# Fitting a Helical Minibinder to a Replication Initiator Domain

A phenylalanine ends the chain of the target, a Replication initiator A N-terminal domain-containing protein from Bacillota. This aromatic residue and the helices near it form the site for a 73-residue minibinder. All structures and binding effects here are computed rather than measured, and they may be mistaken.

Target sequence: MQKTVYENYKYSLQDTAKVYIGAKYTFAELLEQDDVAFKFRLIVERYILAEKEVDPEDTLETHLYYLKPDSFLVKIYDRIKARVKINIIEEKKGIFGRGKKRYVTKELNIRELTAMTPEEKEAKGVVIQEISMSKLALAGF

Starting binder: MTEQERLKEEFEEVILRQFDASGQYADELEEIDRRARSPEERERLREEANRKFRAAMDALIREAEEIARRMEQ

The predicted pose of the binder on its target:
């Protein structure tokens, strides 16, 4: 366990206290990044890759897209205050009475993301862009 | 349920409690920053919150290490 984690808690919790990770990173790439929050790397190694069915060449996007609501990882993501930035297709009614499709960016918590099945995500055109999380909540390792 | 499965569940529960402690600490610091009326009060309250957090986390780390040792048998 790293003692320096406690000393980092002395600093601000403003918006700058977040970790942002693009969804296109593979898990192999995430494990090589020194500047990814160290504790998220431990979550990847211990809980994501150790399940044996996850390929290190899979992306964070693929992992999040298929994450089931009853997974232990959902409990972790909820506690580190994870937010997932997505694009979706929404239909809005136009002035002429015809529906128009638009891409909309939303931020979901992990429970909202996993409430959609993969089939529902596909139907809505969900594209996962990025996950963010509380740096201080991660420091609890 | 096997002994190893039971130990795994205990270990996961301790991990979740560690994250709970960190999240509660983060929330407490935000609240202190909102309501403190002076820089001196803010620093005193943040230092007390930090001491409570470190004590709680140290206990949880020891608990997780004990479970891990039992799982290695």
């Amino acid at each position: 366990m790293q003692k320096t984690v406690y000393e980092n808690y002395k600093y601000s919790l403003q918006d700058t206290a977040k970790v942002y990770i693009g969804a296109k990173y593979t898990f192999a790439e995430l494990l090589e990044q020194d500047d990814v929050a160290f504790k998220f790397r431990l979550i990847v190694e211990r809980y994501i890759l150790a399940e044996k069915e996850v390929d290190p060449e899979d992306t964070l996007e693929t992992h999040l897209y298929y994450l089931k609501p009853d997974s232990f990882l959902v409990k972790i993501y909820d506690r580190i205050k994870a937010r997932v930035k997505i694009n979706i297709i929404e239909e809005k009614k136009g002035i002429f009475g015809r529906g128009k499709k638009r891409y909309v960016t939303k931020e979901l918590n992990i429970r909202e993301l996993t409430a959609m099945t993969p089939e529902e995500k596909e139907a809505k055109g969900v594209v996962i862009q990025e996950i963010s999380m509380s740096k201080l909540a991660l420091a609890g390792f | 349920m096997t002994e190893q499965e039971r130990l795994k569940e205990e270990f996961e529960e301790v991990i979740l409690r560690q994250f709970d402690a960190s999240g509660q600490y983060a929330d407490e610091l935000e609240e202190i920053d909102r309501r403190a009326r002076s820089p001196e009060e803010r620093e005193r309250l943040r230092e007390e919150a930090n001491r409570k957090f470190r004590a709680a986390m140290d206990a949880l780390i020891r608990e997780a290490e004990e479970i891990a040792r039992r799982m290695e048998q």

At the start, the binder's first helix makes most of the contacts. Its F19 lies against target I43, I76, R79, I80 and the terminal F141, while its E12, I15 and L16 gather around target F72. Each design is made from, and compared with, the best so far, called the template. Substitutions are always in the binder.

## Design 1: E12→M and D20→N

E12→M with D20→N is predicted to decrease binding. In the template, E12 rests on target F72 and D20 forms a salt bridge with target R79. The variant cannot be placed reliably. Asparagine lacks the charge for that bridge, a plausible cost, but the two substitutions cannot be judged separately.

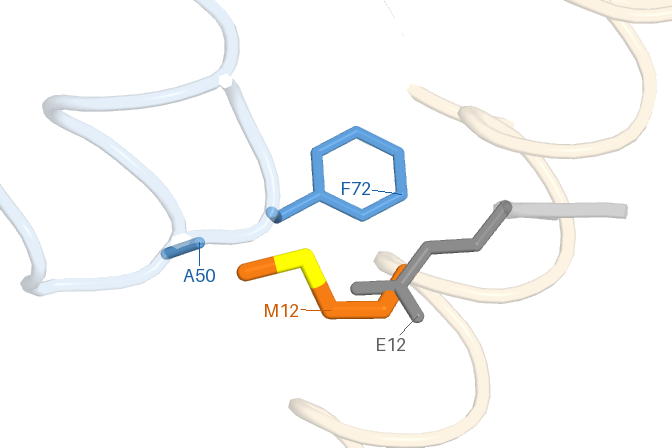
E12→M near target A50 and F72, with the old side chain gray, the new one orange and target residues blue. Dashes in these pictures mark polar contacts in a single prediction; the description keeps to bonds found in a majority of the models.

## Design 2: F19→R

For F19→R, the predicted outcome is a loss of affinity. Phenylalanine fills a largely hydrophobic patch, whereas arginine would bring a positive charge among the target's isoleucines and next to its R79. That mismatch may be why no dependable pose emerges.

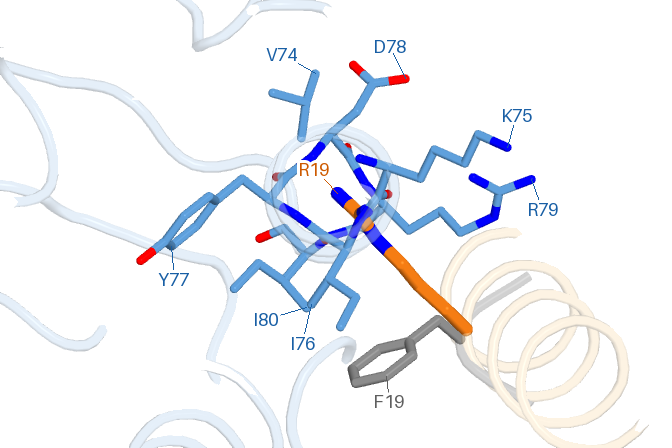
F19→R, laid onto the template's pose, near target I76, R79 and I80.

## Design 3: S22→N

S22→N seems, in the model, to enhance affinity greatly. Serine, on the first helix, hydrogen-bonds to the backbone of target G140. In a shifted pose, asparagine bonds to the backbones of both A137 and G140 and lies against L138 and F141. Its longer amide side chain probably suits the backbone groups exposed where the target's last helix ends. This design becomes the template.

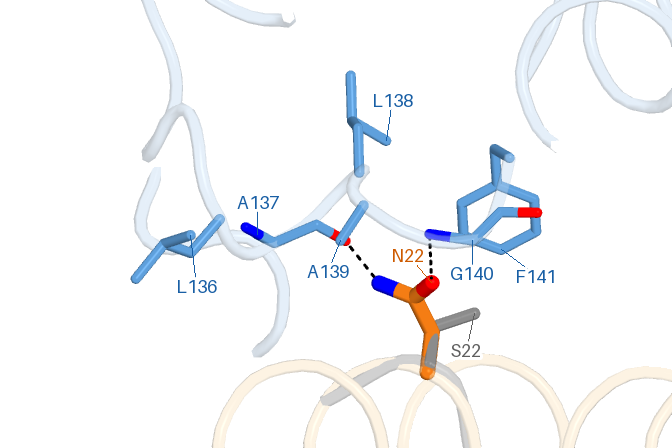
S22→N beside target L136 to F141, with the old binder laid onto the new pose.

## Design 4: K8→E and L16→V

Predicted binding with K8→E and L16→V worsens sharply. The template's K8 forms a salt bridge with target E53, and its L16 contacts target F72, K75 and R79. The variant's position is uncertain. Charge reversal could repel the glutamate, while valine is shorter and less suited to a helix; either or both may be responsible.

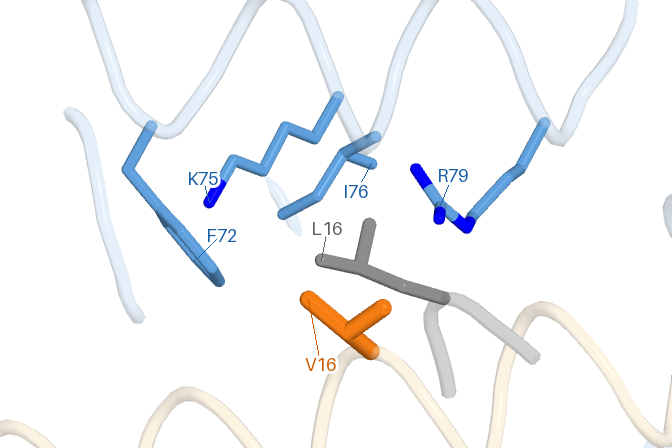
L16→V near target F72, K75, I76 and R79.

## Design 5: F19→N and I61→F

Under F19→N and I61→F, computed affinity falls steeply. F19 sits against target I76, R79, I80 and F141, while I61, on the second helix, has no lasting target contact. Again no trustworthy pose is found. As with arginine, a polar replacement for F19 is the likely problem, although I61→F may contribute.

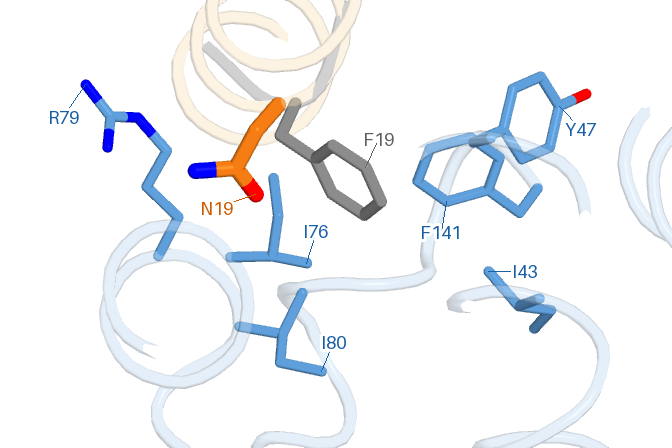
F19→N, laid onto the template's pose, among target I43, Y47, I76, R79, I80 and F141.

## Design 6: Q18→K

With Q18→K, the binder's modelled hold loosens greatly. Glutamine has no consistent target contact, and lysine only grazes target G140 and F141. The pose shifts, however, parting binder N22 from F141 and binder F53 from G140. The cost may lie in this disturbance of other contacts.

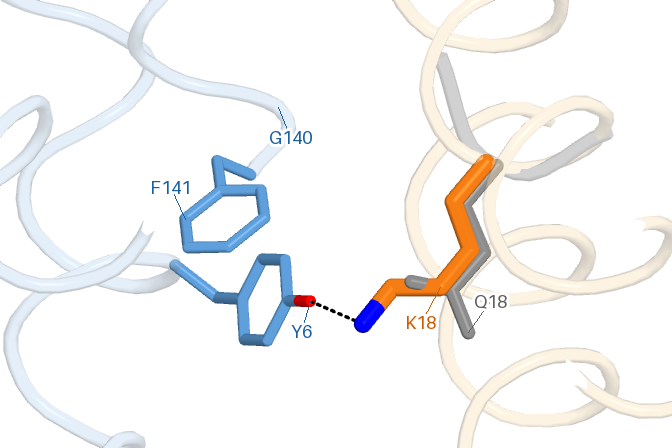
Q18→K near target Y6, G140 and F141, with the old binder laid onto the new pose.

## Design 7: D33→F

D33→F is predicted to increase binding. The aspartate, late in the first helix, makes no regular contact with the target. Phenylalanine reaches target S12 as the pose adjusts, suggesting that a large nonpolar ring usefully extends the interface. The new template carries N22 and F33.

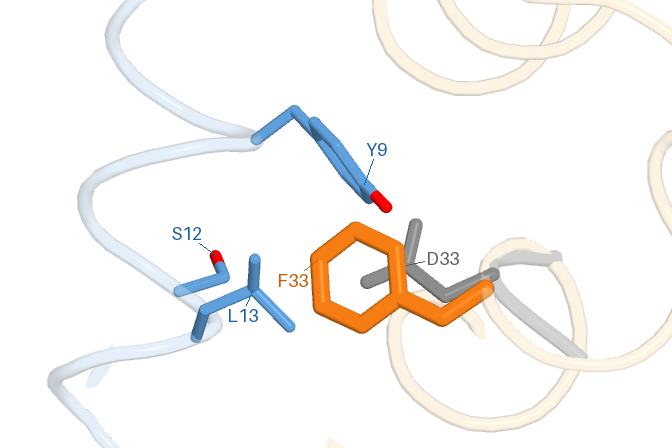
D33→F near target Y9, S12 and L13, with the old binder laid onto the new pose.

## Design 8: Q18→K

For Q18→K on this template, the prediction is a large loss of affinity. Glutamine and lysine both just brush target F141. The pose shifts, and binder K8 even gains a salt bridge with target E51. These contacts do not explain the loss.

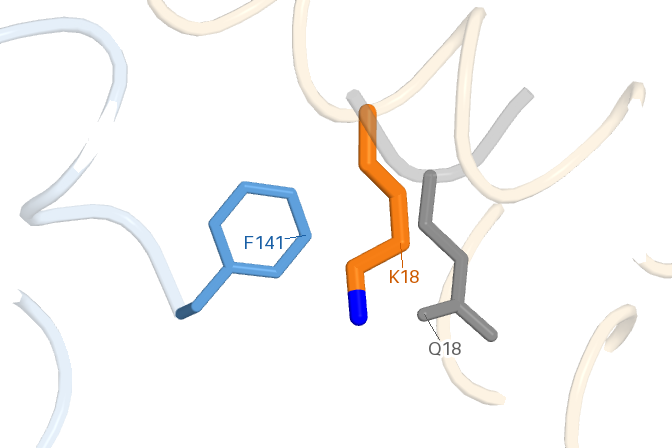
Q18→K beside target F141.

## Design 9: E12→A and E43→D

E12→A with E43→D appears to diminish computed affinity. Alanine keeps the contact with target F72, binder Q18 settles against target F141, and neither acid at binder position 43 engages the target. Alanine may cover less of the F72 ring than glutamate does, but its effect is not isolated.

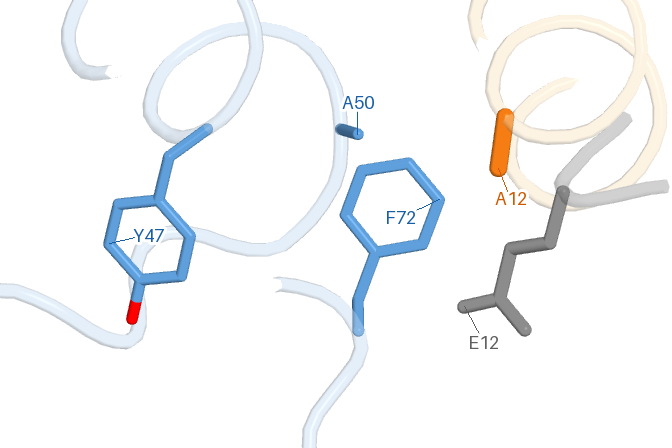
E12→A near target Y47, A50 and F72.

## Design 10: N22→D and Y25→D

Binding with N22→D and Y25→D is expected to worsen greatly. N22 bonds to the backbone of target A137 and G140, and Y25 rests on G140. In the variant's different pose, D22 only skims target L136 and D25 has no stable contact. Aspartate cannot donate hydrogen bonds to backbone carbonyls as asparagine can, but losing the tyrosine ring may matter too.

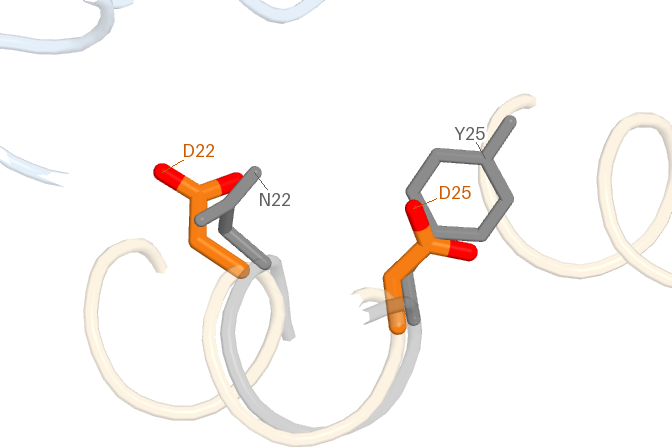
N22→D and Y25→D, with the old binder laid onto the new pose and no target residue close enough to draw.

## Design 11: Q18→I

Under Q18→I, predicted affinity hardly moves. Glutamine's faint contact with target F141 gives way to isoleucine lying against target F40. The pose shifts, and binder K8 meets target Y47 and forms a salt bridge with E51. Added contacts evidently need not bring a net gain, and the template keeps Q18.

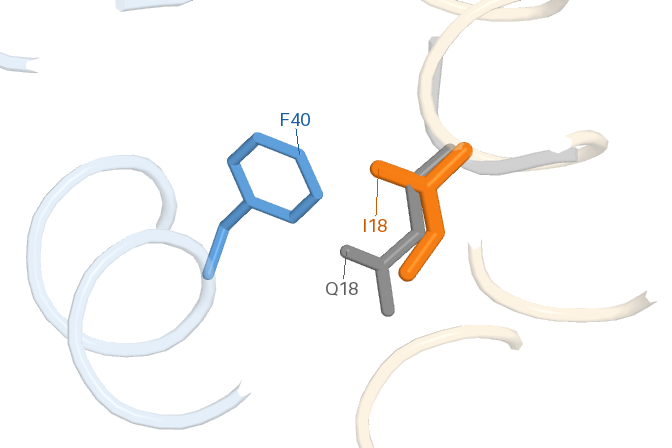
Q18→I beside target F40, with the old binder laid onto the new pose.

## Design 12: R46→E

With R46→E, the modelled hold is essentially unchanged. Arginine, on the second helix, only grazes target Y6 and Y9, and glutamate makes no persistent contact. A shift in pose brings binder F33 against target L13. Tolerance of a reversed charge suggests that position 46 contributes little, and the template stays.

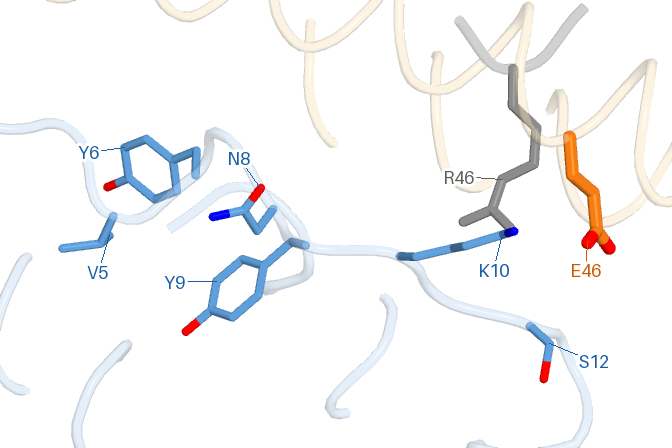
R46→E near target Y6, Y9 and K10.

## Design 13: R46→K

R46→K is predicted to make little difference to binding. Lysine keeps the positive charge but gives up the light contact with target Y6 and Y9. This again points to a peripheral position, and R46 remains.

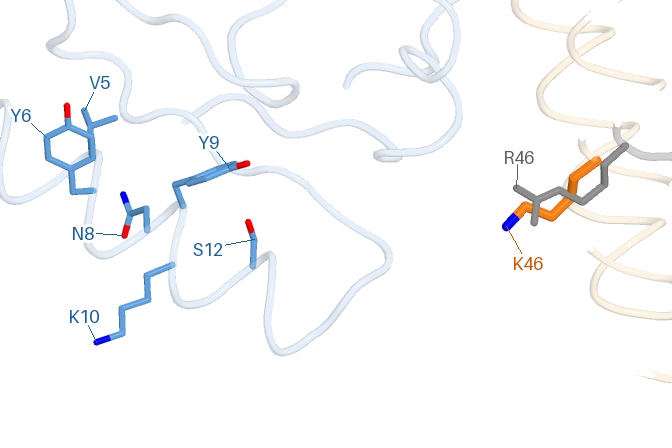
R46→K near target Y6, Y9 and K10.

## Design 14: E12→Q and A68→K

For E12→Q with A68→K, the predicted outcome is a gain of affinity. Glutamine rests on target F72 as glutamate does, and position 68, on the second helix, stays clear of the target. A neutral amide might suit the ring better, and both substitutions make the binder less negative, but the contacts do not show which matters. Both enter the template.

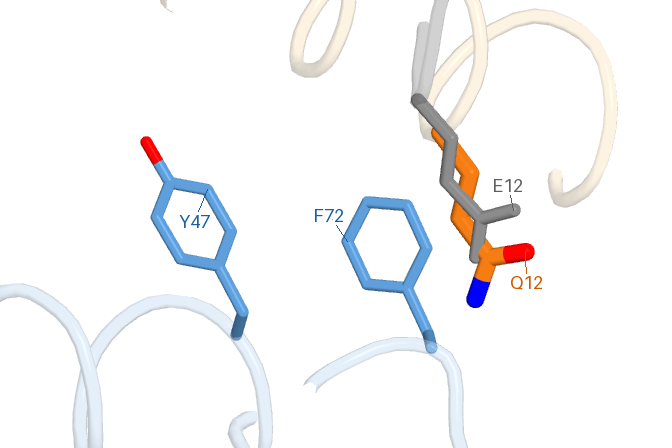
E12→Q near target Y47 and F72.

## Design 15: F53→H

F53→H seems to diminish modelled affinity. The second-helix phenylalanine lies on target G140, and histidine instead hydrogen-bonds to its backbone. As the pose shifts, binder Q18, N22 and E30 gain packing contacts. However, N22 loses its own bond to G140, Y25 leaves target A139, and F33 leaves target Y11. Histidine may be competing with N22 for the same stretch of backbone.

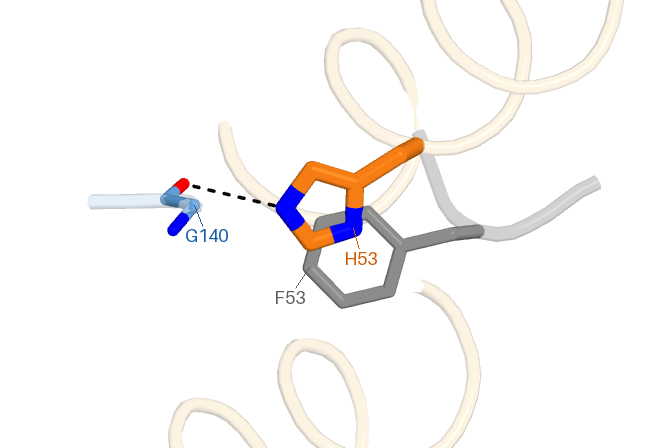
F53→H beside target G140.

## Design 16: Q18→K

Predicted binding with Q18→K worsens on the current template. Glutamine lightly touches target Y47 and F141; lysine hydrogen-bonds to Y47, while binder Y25 loses target A139. Since isoleucine is tolerated and lysine is costly on every template tried, a positive charge may be unwelcome here, though the contacts give no single cause.

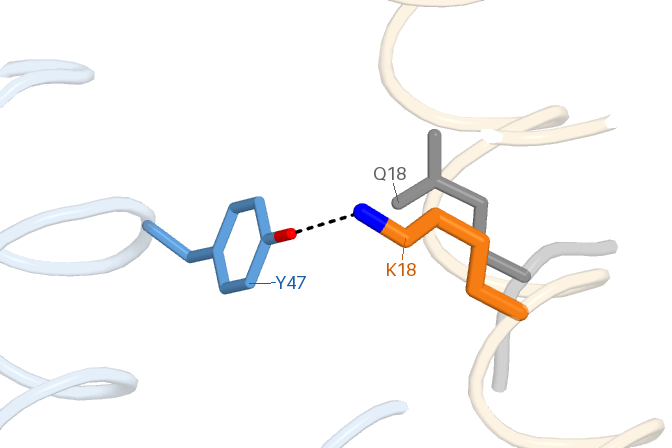
Q18→K beside target Y47.

## Design 17: N22→F

Under N22→F, computed affinity drops sharply. Phenylalanine cannot make asparagine's hydrogen bonds to target A137 and G140, and it meets target F40 in a shifted pose. Binder F11 gains target Y47, but F19 loses I43 and F141, and Y25 loses A139. The amide probably helps keep the whole helix seated.

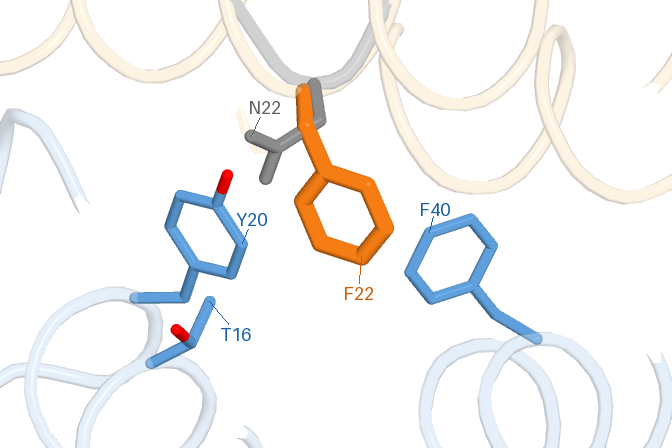
N22→F near target T16, Y20 and F40, with the old binder laid onto the new pose.

## What the target wants

The best binder is design 14, which carries E12→Q, S22→N, D33→F and A68→K. It is predicted to bind far better than the start, and its interface is modelled with confidence.

Final binder: MTEQERLKEEFQEVILRQFDANGQYADELEEIFRRARSPEERERLREEANRKFRAAMDALIREAEEIKRRMEQ

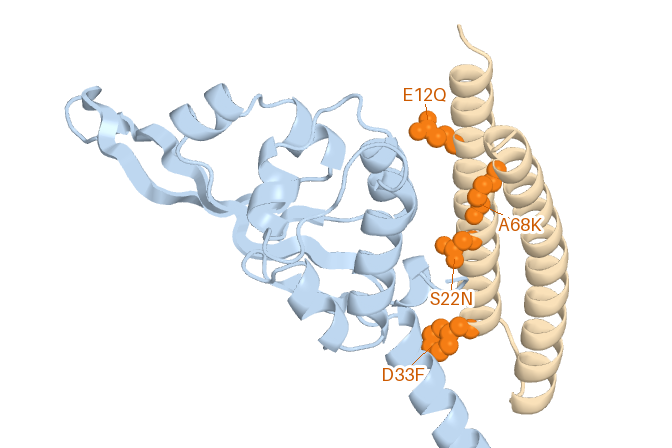
The final complex, with the target pale blue, the binder pale orange and side chains that differ from the start as orange spheres.

The predictions favor two anchors on the binder's first helix. One is a large hydrophobic residue at position 19, where phenylalanine meets target I43, Y47, I76, R79, I80 and F141. The other is asparagine at position 22, which bonds to the backbone of target A137 and G140.

Around these anchors, the favored binder covers target F72 with Q12, I15 and L16, and pairs K8 with target E51 and D20 with target R79. Support for individual residues in this group is indirect, because none is changed alone. Aromatic rings complete the surface, with Y25 and F53 against the target's tail and F33 against target Y11. Position 46 accepts either charge.

The predictions argue against polar residues at position 19, lysine at 18, histidine at 53, and replacing the amide at 22, even when the substitution offers a new contact of its own.